# A nanobody against an acidic helical site on an SCP domain

The site on this SCP domain-containing protein from Cylicocyclus nassatus posed a mixed chemical problem. Helical aspartates and glutamates lay beside aromatic and aliphatic side chains, so a binder had to cover nonpolar surface while supplying partners for any carboxylates it shielded from water.

Target sequence: MLLLLMITVFLHTEEAATATCKLDATVVEAVTKSHNELRANVAKRNLSTAIFGDIPGSKTLFKLRYDCANEGLALATIGNKCKHSSIYMDKVGRGENFITYRLAKKPSLSKQKDLFAFAVEDWTDTVEEPLSSDVVYTDTSMEPFANMIYNKTLNFGCSFLFCNETSKVALACVYDNRPKEGEPLYWADSKNNAGCQKPGPCKKVIKGTDVNCDTTYGLCDQDPATTTTTTPQAADTTVSTDDTDE

Starting nanobody: QVQLVETGGGLVQAGGSLRLSCAASGRTISTYHIAWFRQAPGTEREFVALIYWDGSTKYADSVKGRFVISRDNDKNMAYLQMNSLKSEDTAIYYCGARAGSIDIPFWLLGLLRYWGQGTQVTVSS

Predicted structure:
């Protein structure tokens, strides 16, 4: 099974440059939004659930980008009867979230969007105890939450399978990094309520001219899904006429 | 983890009243939505009433005007006051709970994360 999964994954990754996601684009948008809204709430110190305690914000948390290769991995982890058989990607350092719901009929696209939002909330509700002010990952029972907000994860993908024979729907997401027990989930800033406000902190984490701060979300952004990737550095001519050499 | 225990079921004459209680433990329910479902023999579990974490409510048409759902976050309890009971109300009643900060689409109400073991309500004619 693991060997077959790895062969299937390698075949899909070899085609990643030309591949498209299998999940409907509007569902992709919805699940990406759900993840990034959660991360924005963490970054802004605005997490509304009472069980977290007063955890700090962060100036260096990035928006997640959706990735069709990770979607393929997520489908591979679901198994053919919506039974979590994958045992997940521990040897390749990837995080994975998995959940099933009992449903008699294949859900419509609108219901698929609802289910992914529902799953993100269920994965968040795995937090049983307040996090420390250092946000050190010590309680692995919250791994589904940790996977979604881990600062070193930049890409993810999700998949969905309806299993008529067992009257189940399975949802899975795979993240290109995995929180490590004993390490912080993100770089905390206990005095900040806005997340990032300028590109500078973001550039200390990932260097490049395409690294910016989305101040609406308070999240760093290196590859937004829209045409707004043309930052002031690229479109603003004031940099070239600036008298910094004076 | 949230654990839920229903109490207050029993035998009652048609037209009578019962008050069901849903006691929660393990975690405060202040940020949880609480719902009651019921199941008669040979039927699927059906929605009865929902109270959101903010106190707003929804009811199934068959019980609207007769049943009142409420919550007491300080006691970690939810209640279902059932008035003007009919023989059709005979069922096992379950409370369920789910954390969340957003409205739950009606079609998802049966997918709550935590459920009690149920309490029997029998309405005699």
């Amino acid at each position: 099974m693991l060997l077959l999964l790895m062969i299937t994954v390698f075949l899909h990754t070899e085609e990643a440059a030309t591949a498209t996601c299998k999940l409907d684009a509007t569902v992709v948008e919805a699940v990406t939004k759900s993840h990034n809204e959660l991360r924005a709430n963490v970054a802004k110190r605005n997490l509304s659930t009472a069980i977290f305690g007063d955890i700090p914000g962060s100036k260096t948390l990035f928006k997640l980008r959706y990735d069709c290769a990770n979607e393929g991995l997520a489908l591979a982890t679901i198994g053919n009867k919506c039974k979590h058989s994958s045992i997940y990607m521990d040897k390749v350092g990837r995080g994975e979230n998995f959940i099933t719901y009992r449903l008699a009929k294949k859900p419509s696209l609108s219901k698929q969007k609802d289910l992914f939002a529902f799953a993100v909330e269920d994965w968040t509700d795995t937090v049983e105890e307040p996090l420390s002010s250092d946000v050190v990952y010590t309680d692995t029972s919250m791994e589904p939450f940790a996977n979604m907000i881990y600062n070193k994860t930049l890409n993810f993908g999700c998949s969905f399978l309806f299993c008529n024979e067992t009257s189940k729907v399975a949802l899975a997401c795979v993240y290109d990094n995995r929180p490590k027990e004993g390490e912080p989930l993100y770089w905390a800033d206990s005095k900040n309520n806005a997340g990032c406000q300028k590109p500078g902190p973001c550039k200390k984490v990932i260097k490049g001219t395409d690294v910016n701060c989305d101040t609406t979300y308070g999240l760093c952004d290196q590859d937004p899904a829209t045409t707004t990737t043309t930052t002031p550095q690229a479109a603003d001519t004031t940099v070239s006429t600036d008298d910094t050499d004076e | 983890q949230v654990q839920l225990v229903e109490t207050g079921g029993g035998l009652v004459q048609a037209g009578g009243s019962l008050r069901l209680s849903c006691a929660a433990s393990g975690r405060t329910i202040s940020t949880y939505h609480i719902a009651w479902f019921r199941q008669a023999p040979g039927t699927e579990r059906e929605f009865v009433a929902l109270i959101y974490w903010d106190g707003s409510t929804k009811y199934a048409d068959s019980v609207k005007g007769r049943f009142v759902i409420s919550r007491d976050n300080d006691k970690n309890m939810a209640y279902l006051q059932m008035n003007s009971l009919k023989s059709e109300d005979t069922a096992i009643y379950y409370c369920g709970a789910r954390a969340g900060s957003i409205d739950i689409p009606f079609w998802l109400l049966g997918l709550l994360r935590y459920w009690g073991q149920g309490t029997q309500v029998t309405v005699s004619s």

All structures and binding changes described here were computational predictions, not experimental observations. Numbering runs sequentially along each chain rather than by an antibody scheme, and residues belong to the nanobody unless assigned to the target. Each mutant was made from, and compared with, the best design so far.

## CDR3 and CDR1 along the acidic helix

R98Q+L111Y was predicted to bind far worse than the starting design. In CDR3, R98 had formed salt bridges with target E121 and D122, while L111 had rested against target Y101 and F118. The mutant had no reliable pose, so lost charge and added bulk were only possible explanations.

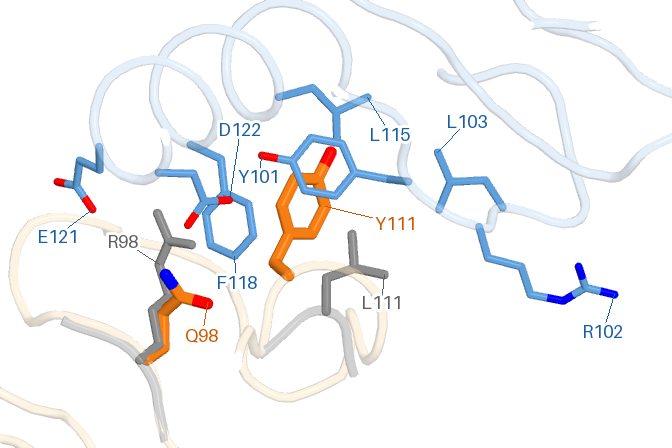
R98Q+L111Y laid onto the earlier pose near target Y101, F118, E121 and D122, with old side chains gray, new ones orange and target residues blue. Only one of the repeated predictions is pictured each time, with dashes for its possible hydrogen bonds; only those that persist from model to model count as bonds in the text.

Predicted binding also fell sharply with L111W+R113N. Tryptophan enlarged the side chain facing target Y101 and F118, and asparagine could not reproduce the salt bridge from CDR3 residue R113 to target D125. The complex could not be modelled with confidence.

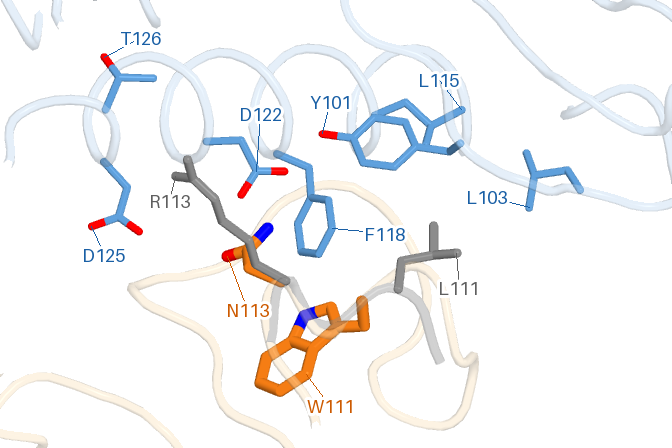
L111W+R113N superimposed on the earlier pose beside target Y101, F118, D122 and D125.

W107Y+Y114R, both in CDR3, was expected to bind much worse. W107 had lain against target L103, K111, D114 and L115 and hydrogen-bonded to that aspartate, while Y114 had hydrogen-bonded to target D125. A smaller ring at 107 may have covered its patch poorly, but no dependable structure emerged to show this.

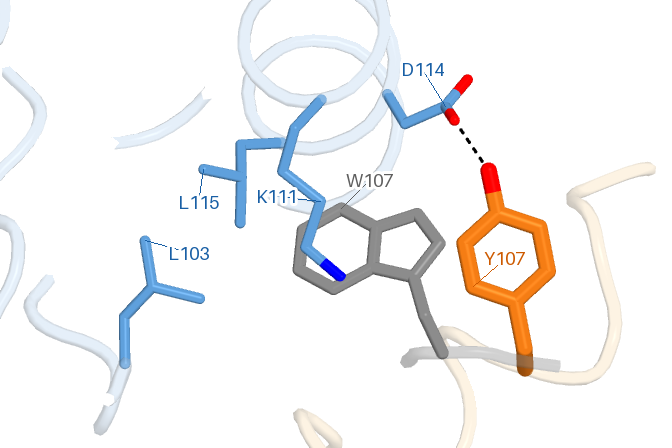
W107Y with target L103, K111, D114 and L115.

For L111S+R113I, the prediction was again far worse binding. Serine offered little nonpolar surface to the target's aromatic rings, and isoleucine offered no charge to target D125. Either loss could have mattered, and the new contacts were uncertain.

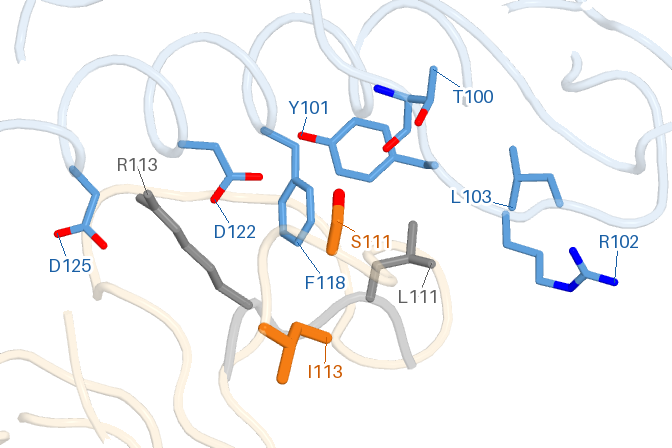
L111S+R113I laid onto the earlier pose near target Y101, F118, D122 and D125.

R98V+L111M was likewise predicted to bind far worse. Methionine kept position 111 hydrophobic, whereas valine could not pair with target E121 or D122. This suggested that those acids needed a polar partner, although the pose was unreliable and neither edit was tested alone.

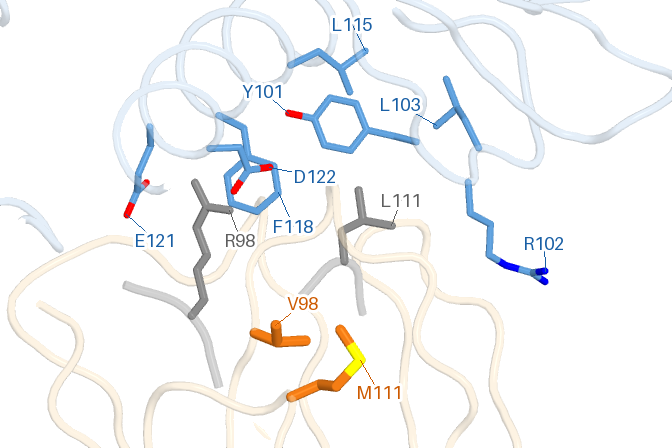
R98V+L111M with target Y101, F118, E121 and D122.

Y32N+R113T brought another large drop in predicted binding. Target D125 had received a hydrogen bond from Y32 in CDR1 and a salt bridge from R113. The shorter, neutral replacements may have failed to reach it, but the mutant could not be placed confidently.

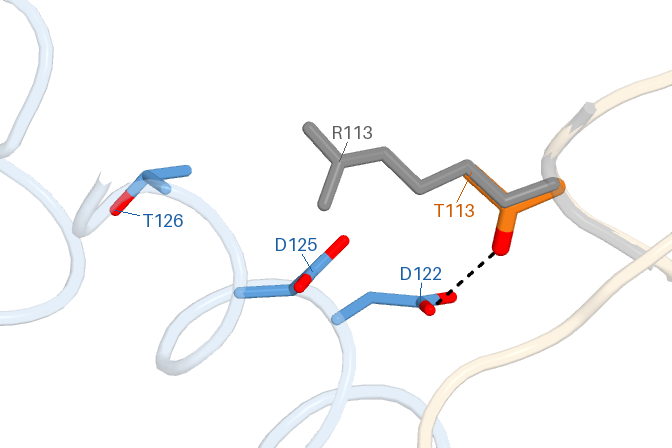
R113T beside target D122, D125 and T126.

## The loops facing target E121 to E128

I102N+D103P was predicted to bind better and became the best design so far. Neither CDR3 position held a steady target contact before or after. Nearby, S101 gained a backbone hydrogen bond to target E121, while R98 lost its bond to the backbone of target F118. The benefit was probably indirect: proline restricts loop shape, and removing an aspartate could ease repulsion from an acidic surface.

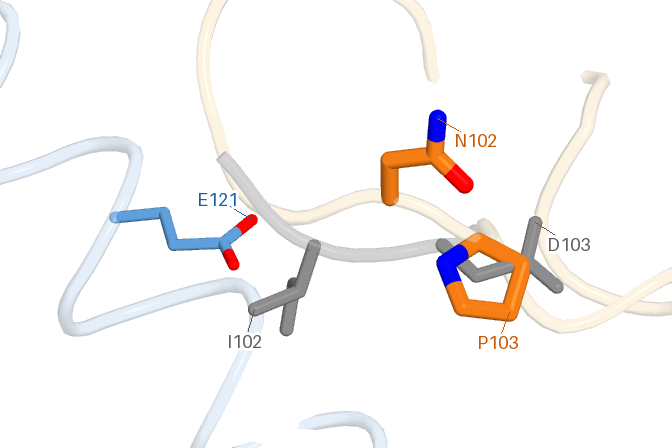
I102N+D103P with target E121.

Against this new design, G100N+R113K was predicted to bind far worse. Lysine kept the salt bridge and backbone hydrogen bonds of R113 but no longer packed against target D125. Position 100 only grazed target E121 in either form, yet the S101 backbone bond disappeared, as did packing between I104 and target F118. Replacing the flexible glycine may have distorted CDR3, or lysine may have fitted less well.

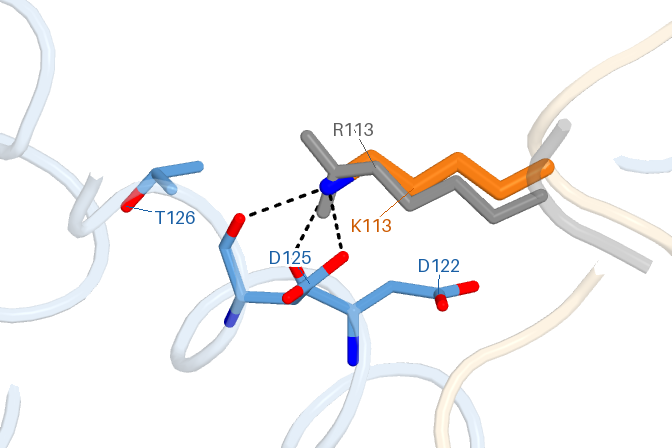
R113K near target D122, D125 and T126.

The CDR1 mutant R27N+Y32V was expected to bind worse. R27 had made salt bridges with target D125 and E128 and a hydrogen bond to the backbone of target V127, whereas N27 merely brushed target I51. V32 lost the tyrosine's bond to target D125. Leaving these acids with fewer partners plausibly explained the decline.

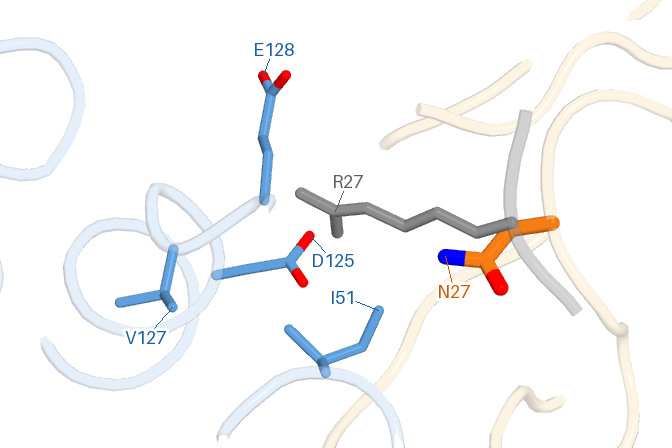
R27N with target I51, D125, V127 and E128.

Predicted binding improved with R98H+G110P, and both edits were carried forward. H98 still lay against target F118 and engaged target E121 and D122 through hydrogen bonds instead of salt bridges. P110, like the glycine, made no steady contact. A99, L112 and R113 gained packing against target D125, F118 and I99, respectively, while L111 left target F118 and S101 lost its bonds to target E121. A compact ring and a stiffer backbone may together have reseated CDR3.

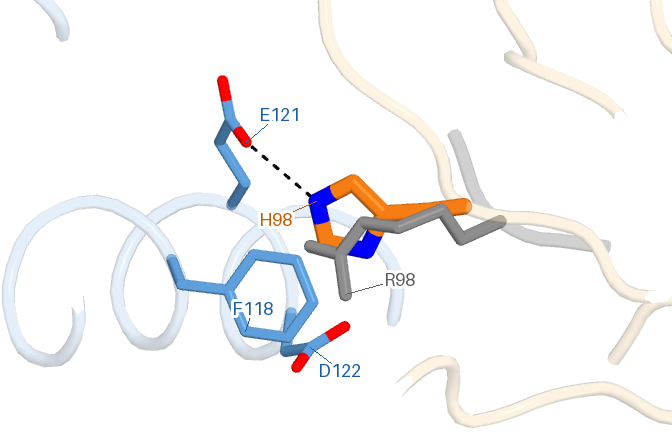
R98H beside target F118, E121 and D122.

## The rim and the surroundings of target F118

S30N+L112Y was predicted to bind far worse. S30 in CDR1 had only skimmed target A50, whereas L112 had sat against target F118. Tyrosine may have crowded that ring, but without a trustworthy pose the cause remained open.

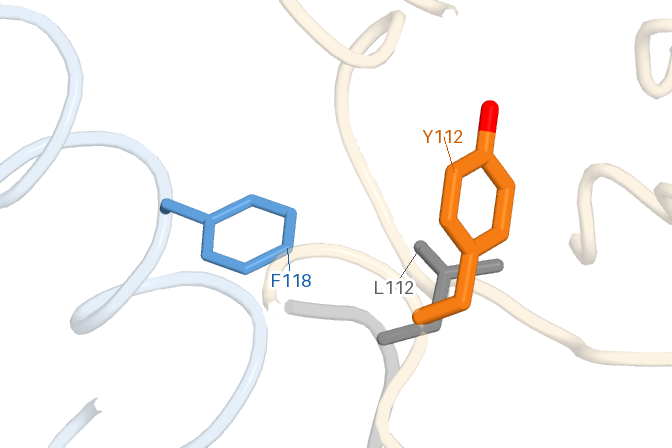
L112Y superimposed on the earlier pose next to target F118.

Y32L+K58N left predicted binding about the same and was not kept. L32 gave up the tyrosine's contacts with target D125, and position 58 in CDR2 had no steady contact in either form. R113 gained a salt bridge to that aspartate and N102 a backbone bond to target E121, which may have offset both this loss and reduced packing at target I99 and F118.

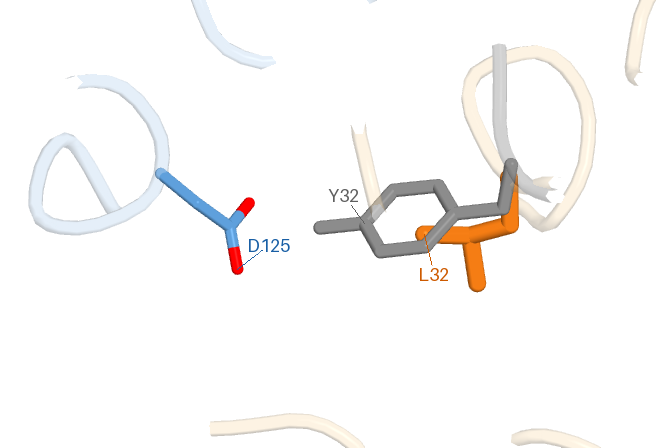
Y32L with target D125.

W53R+F106L was predicted to bind better and became the best design so far. In CDR2, R53 lightly touched target S48 where tryptophan had made no steady contact, and position 106 in CDR3 had none before or after. Elsewhere, Q1 gained a hydrogen bond to target E128 and N102 a backbone bond to target E121. Added positive charge may have suited the acidic site, but contacts at the edited positions did not explain the gain.

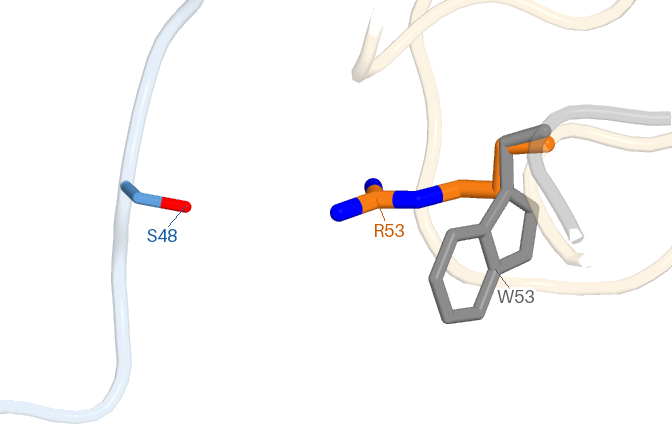
W53R near target S48.

K58N+H98R made predicted binding far worse. Arginine restored the salt bridges to target E121 and D122, but A99 and L108 lost packing against target D125 and L115, respectively, and N102 lost its backbone bond. Because K58N had appeared in a mutant with little net change, H98R was the likelier cause, perhaps because the longer side chain no longer fitted the remodelled loop.

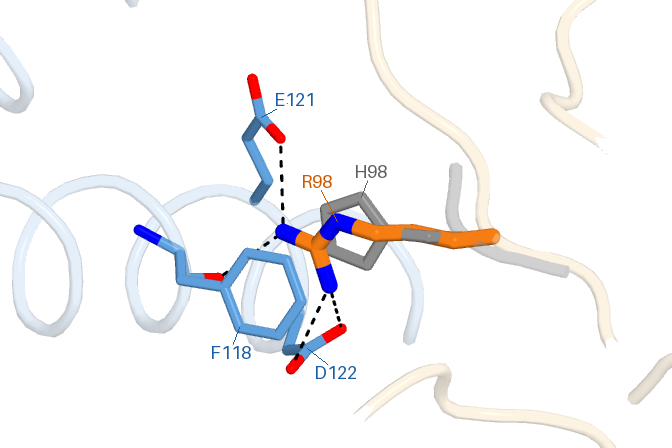
H98R with target F118, E121 and D122.

Y32W+L112G was expected to bind worse. Tryptophan replaced the hydrogen bond to target D125 with a glancing contact, and glycine scarcely reached target F118. Q1 also lost its hold on target E128. Since Y32 had earlier been replaced without a net penalty, the missing leucine or the bulk of tryptophan seemed likelier causes than the missing hydroxyl.

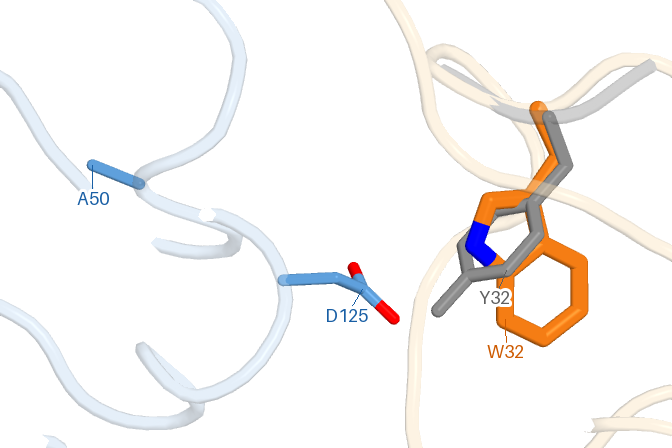
Y32W beside target A50 and D125.

With N102H+L111F, predicted binding was also worse. H102 kept the backbone bond to target E121 but traded the side-chain bond for one to target E37. L111 had packed against target Y101 and L103, whereas F111 met target Y101, R102 and F118. Although R113 regained a salt bridge to target D125, H98 lost its bond to target D122, and both L108 and L112 lost hydrophobic contacts. The larger ring may have displaced its neighbors.

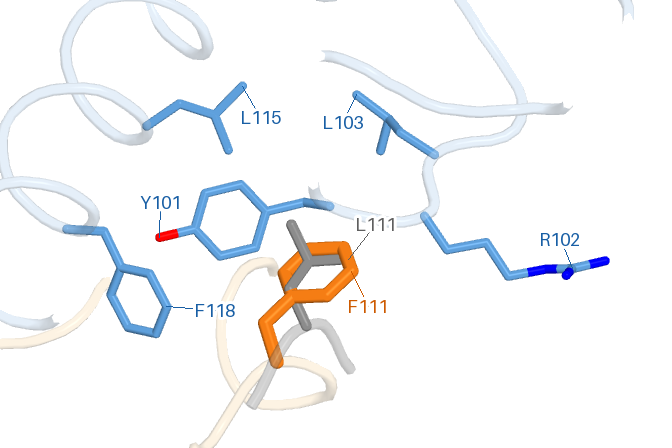
L111F with target Y101, R102, L103, L115 and F118.

R27H+A99S was predicted to bind about equally well and was not retained. H27 stayed against target I51 and hydrogen-bonded to target E128, but lacked the arginine's salt bridges and backbone bonds. S99 packed against target D125 as alanine had, and H98 gained packing against target E121. A polar partner for target E128 may have sufficed without a full charge.

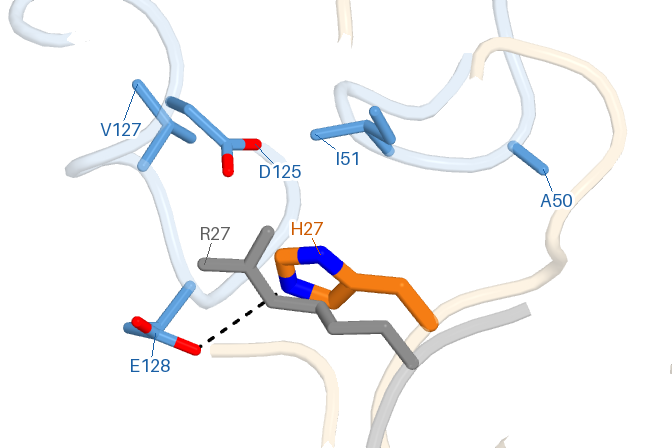
R27H near target I51, D125, V127 and E128.

## The interface as a whole

The best design overall carried W53R+R98H+I102N+D103P+F106L+G110P and was predicted to bind far better than the start, with a confidently modelled interface.

Final sequence: QVQLVETGGGLVQAGGSLRLSCAASGRTISTYHIAWFRQAPGTEREFVALIYRDGSTKYADSVKGRFVISRDNDKNMAYLQMNSLKSEDTAIYYCGAHAGSNPIPLWLLPLLRYWGQGTQVTVSS

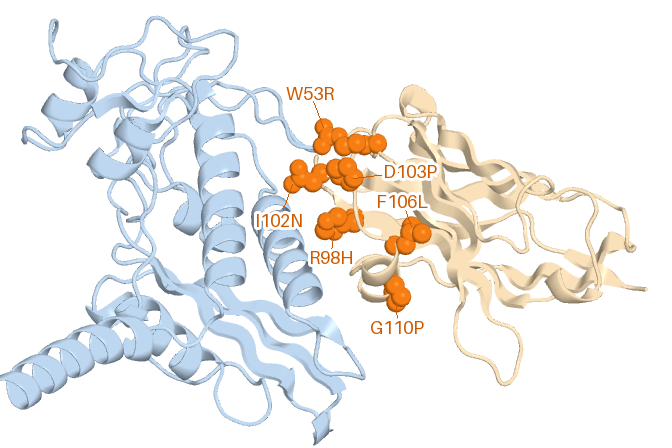
The whole final complex, with the target pale blue, the nanobody pale orange and side chains that differ from the start as orange spheres.

The predictions favored a hydrophobic CDR3 face, with W107 against target K111, D114 and L115, aliphatic I104, L108 and L112 around target F118, and L111 against target Y101 and L103. They also favored hydrogen-bond donors for the acids: H98 for target E121 and D122, N102 for target E121, Y32 and Y114 for target D125, and Q1 with arginine or histidine at 27 for target E128. Prolines at 103 and 110, R53 and L106 accompanied gains with little direct contact, though each arrived in a pair.

The predictions argued against replacing R113, even with lysine, and against aromatic or very small residues at 111 and 112, although these edits were also tested only in pairs. Extra salt bridges were no guarantee of better predicted binding, and the favored polar side chains were those that reached the acids while leaving the neighboring packing intact.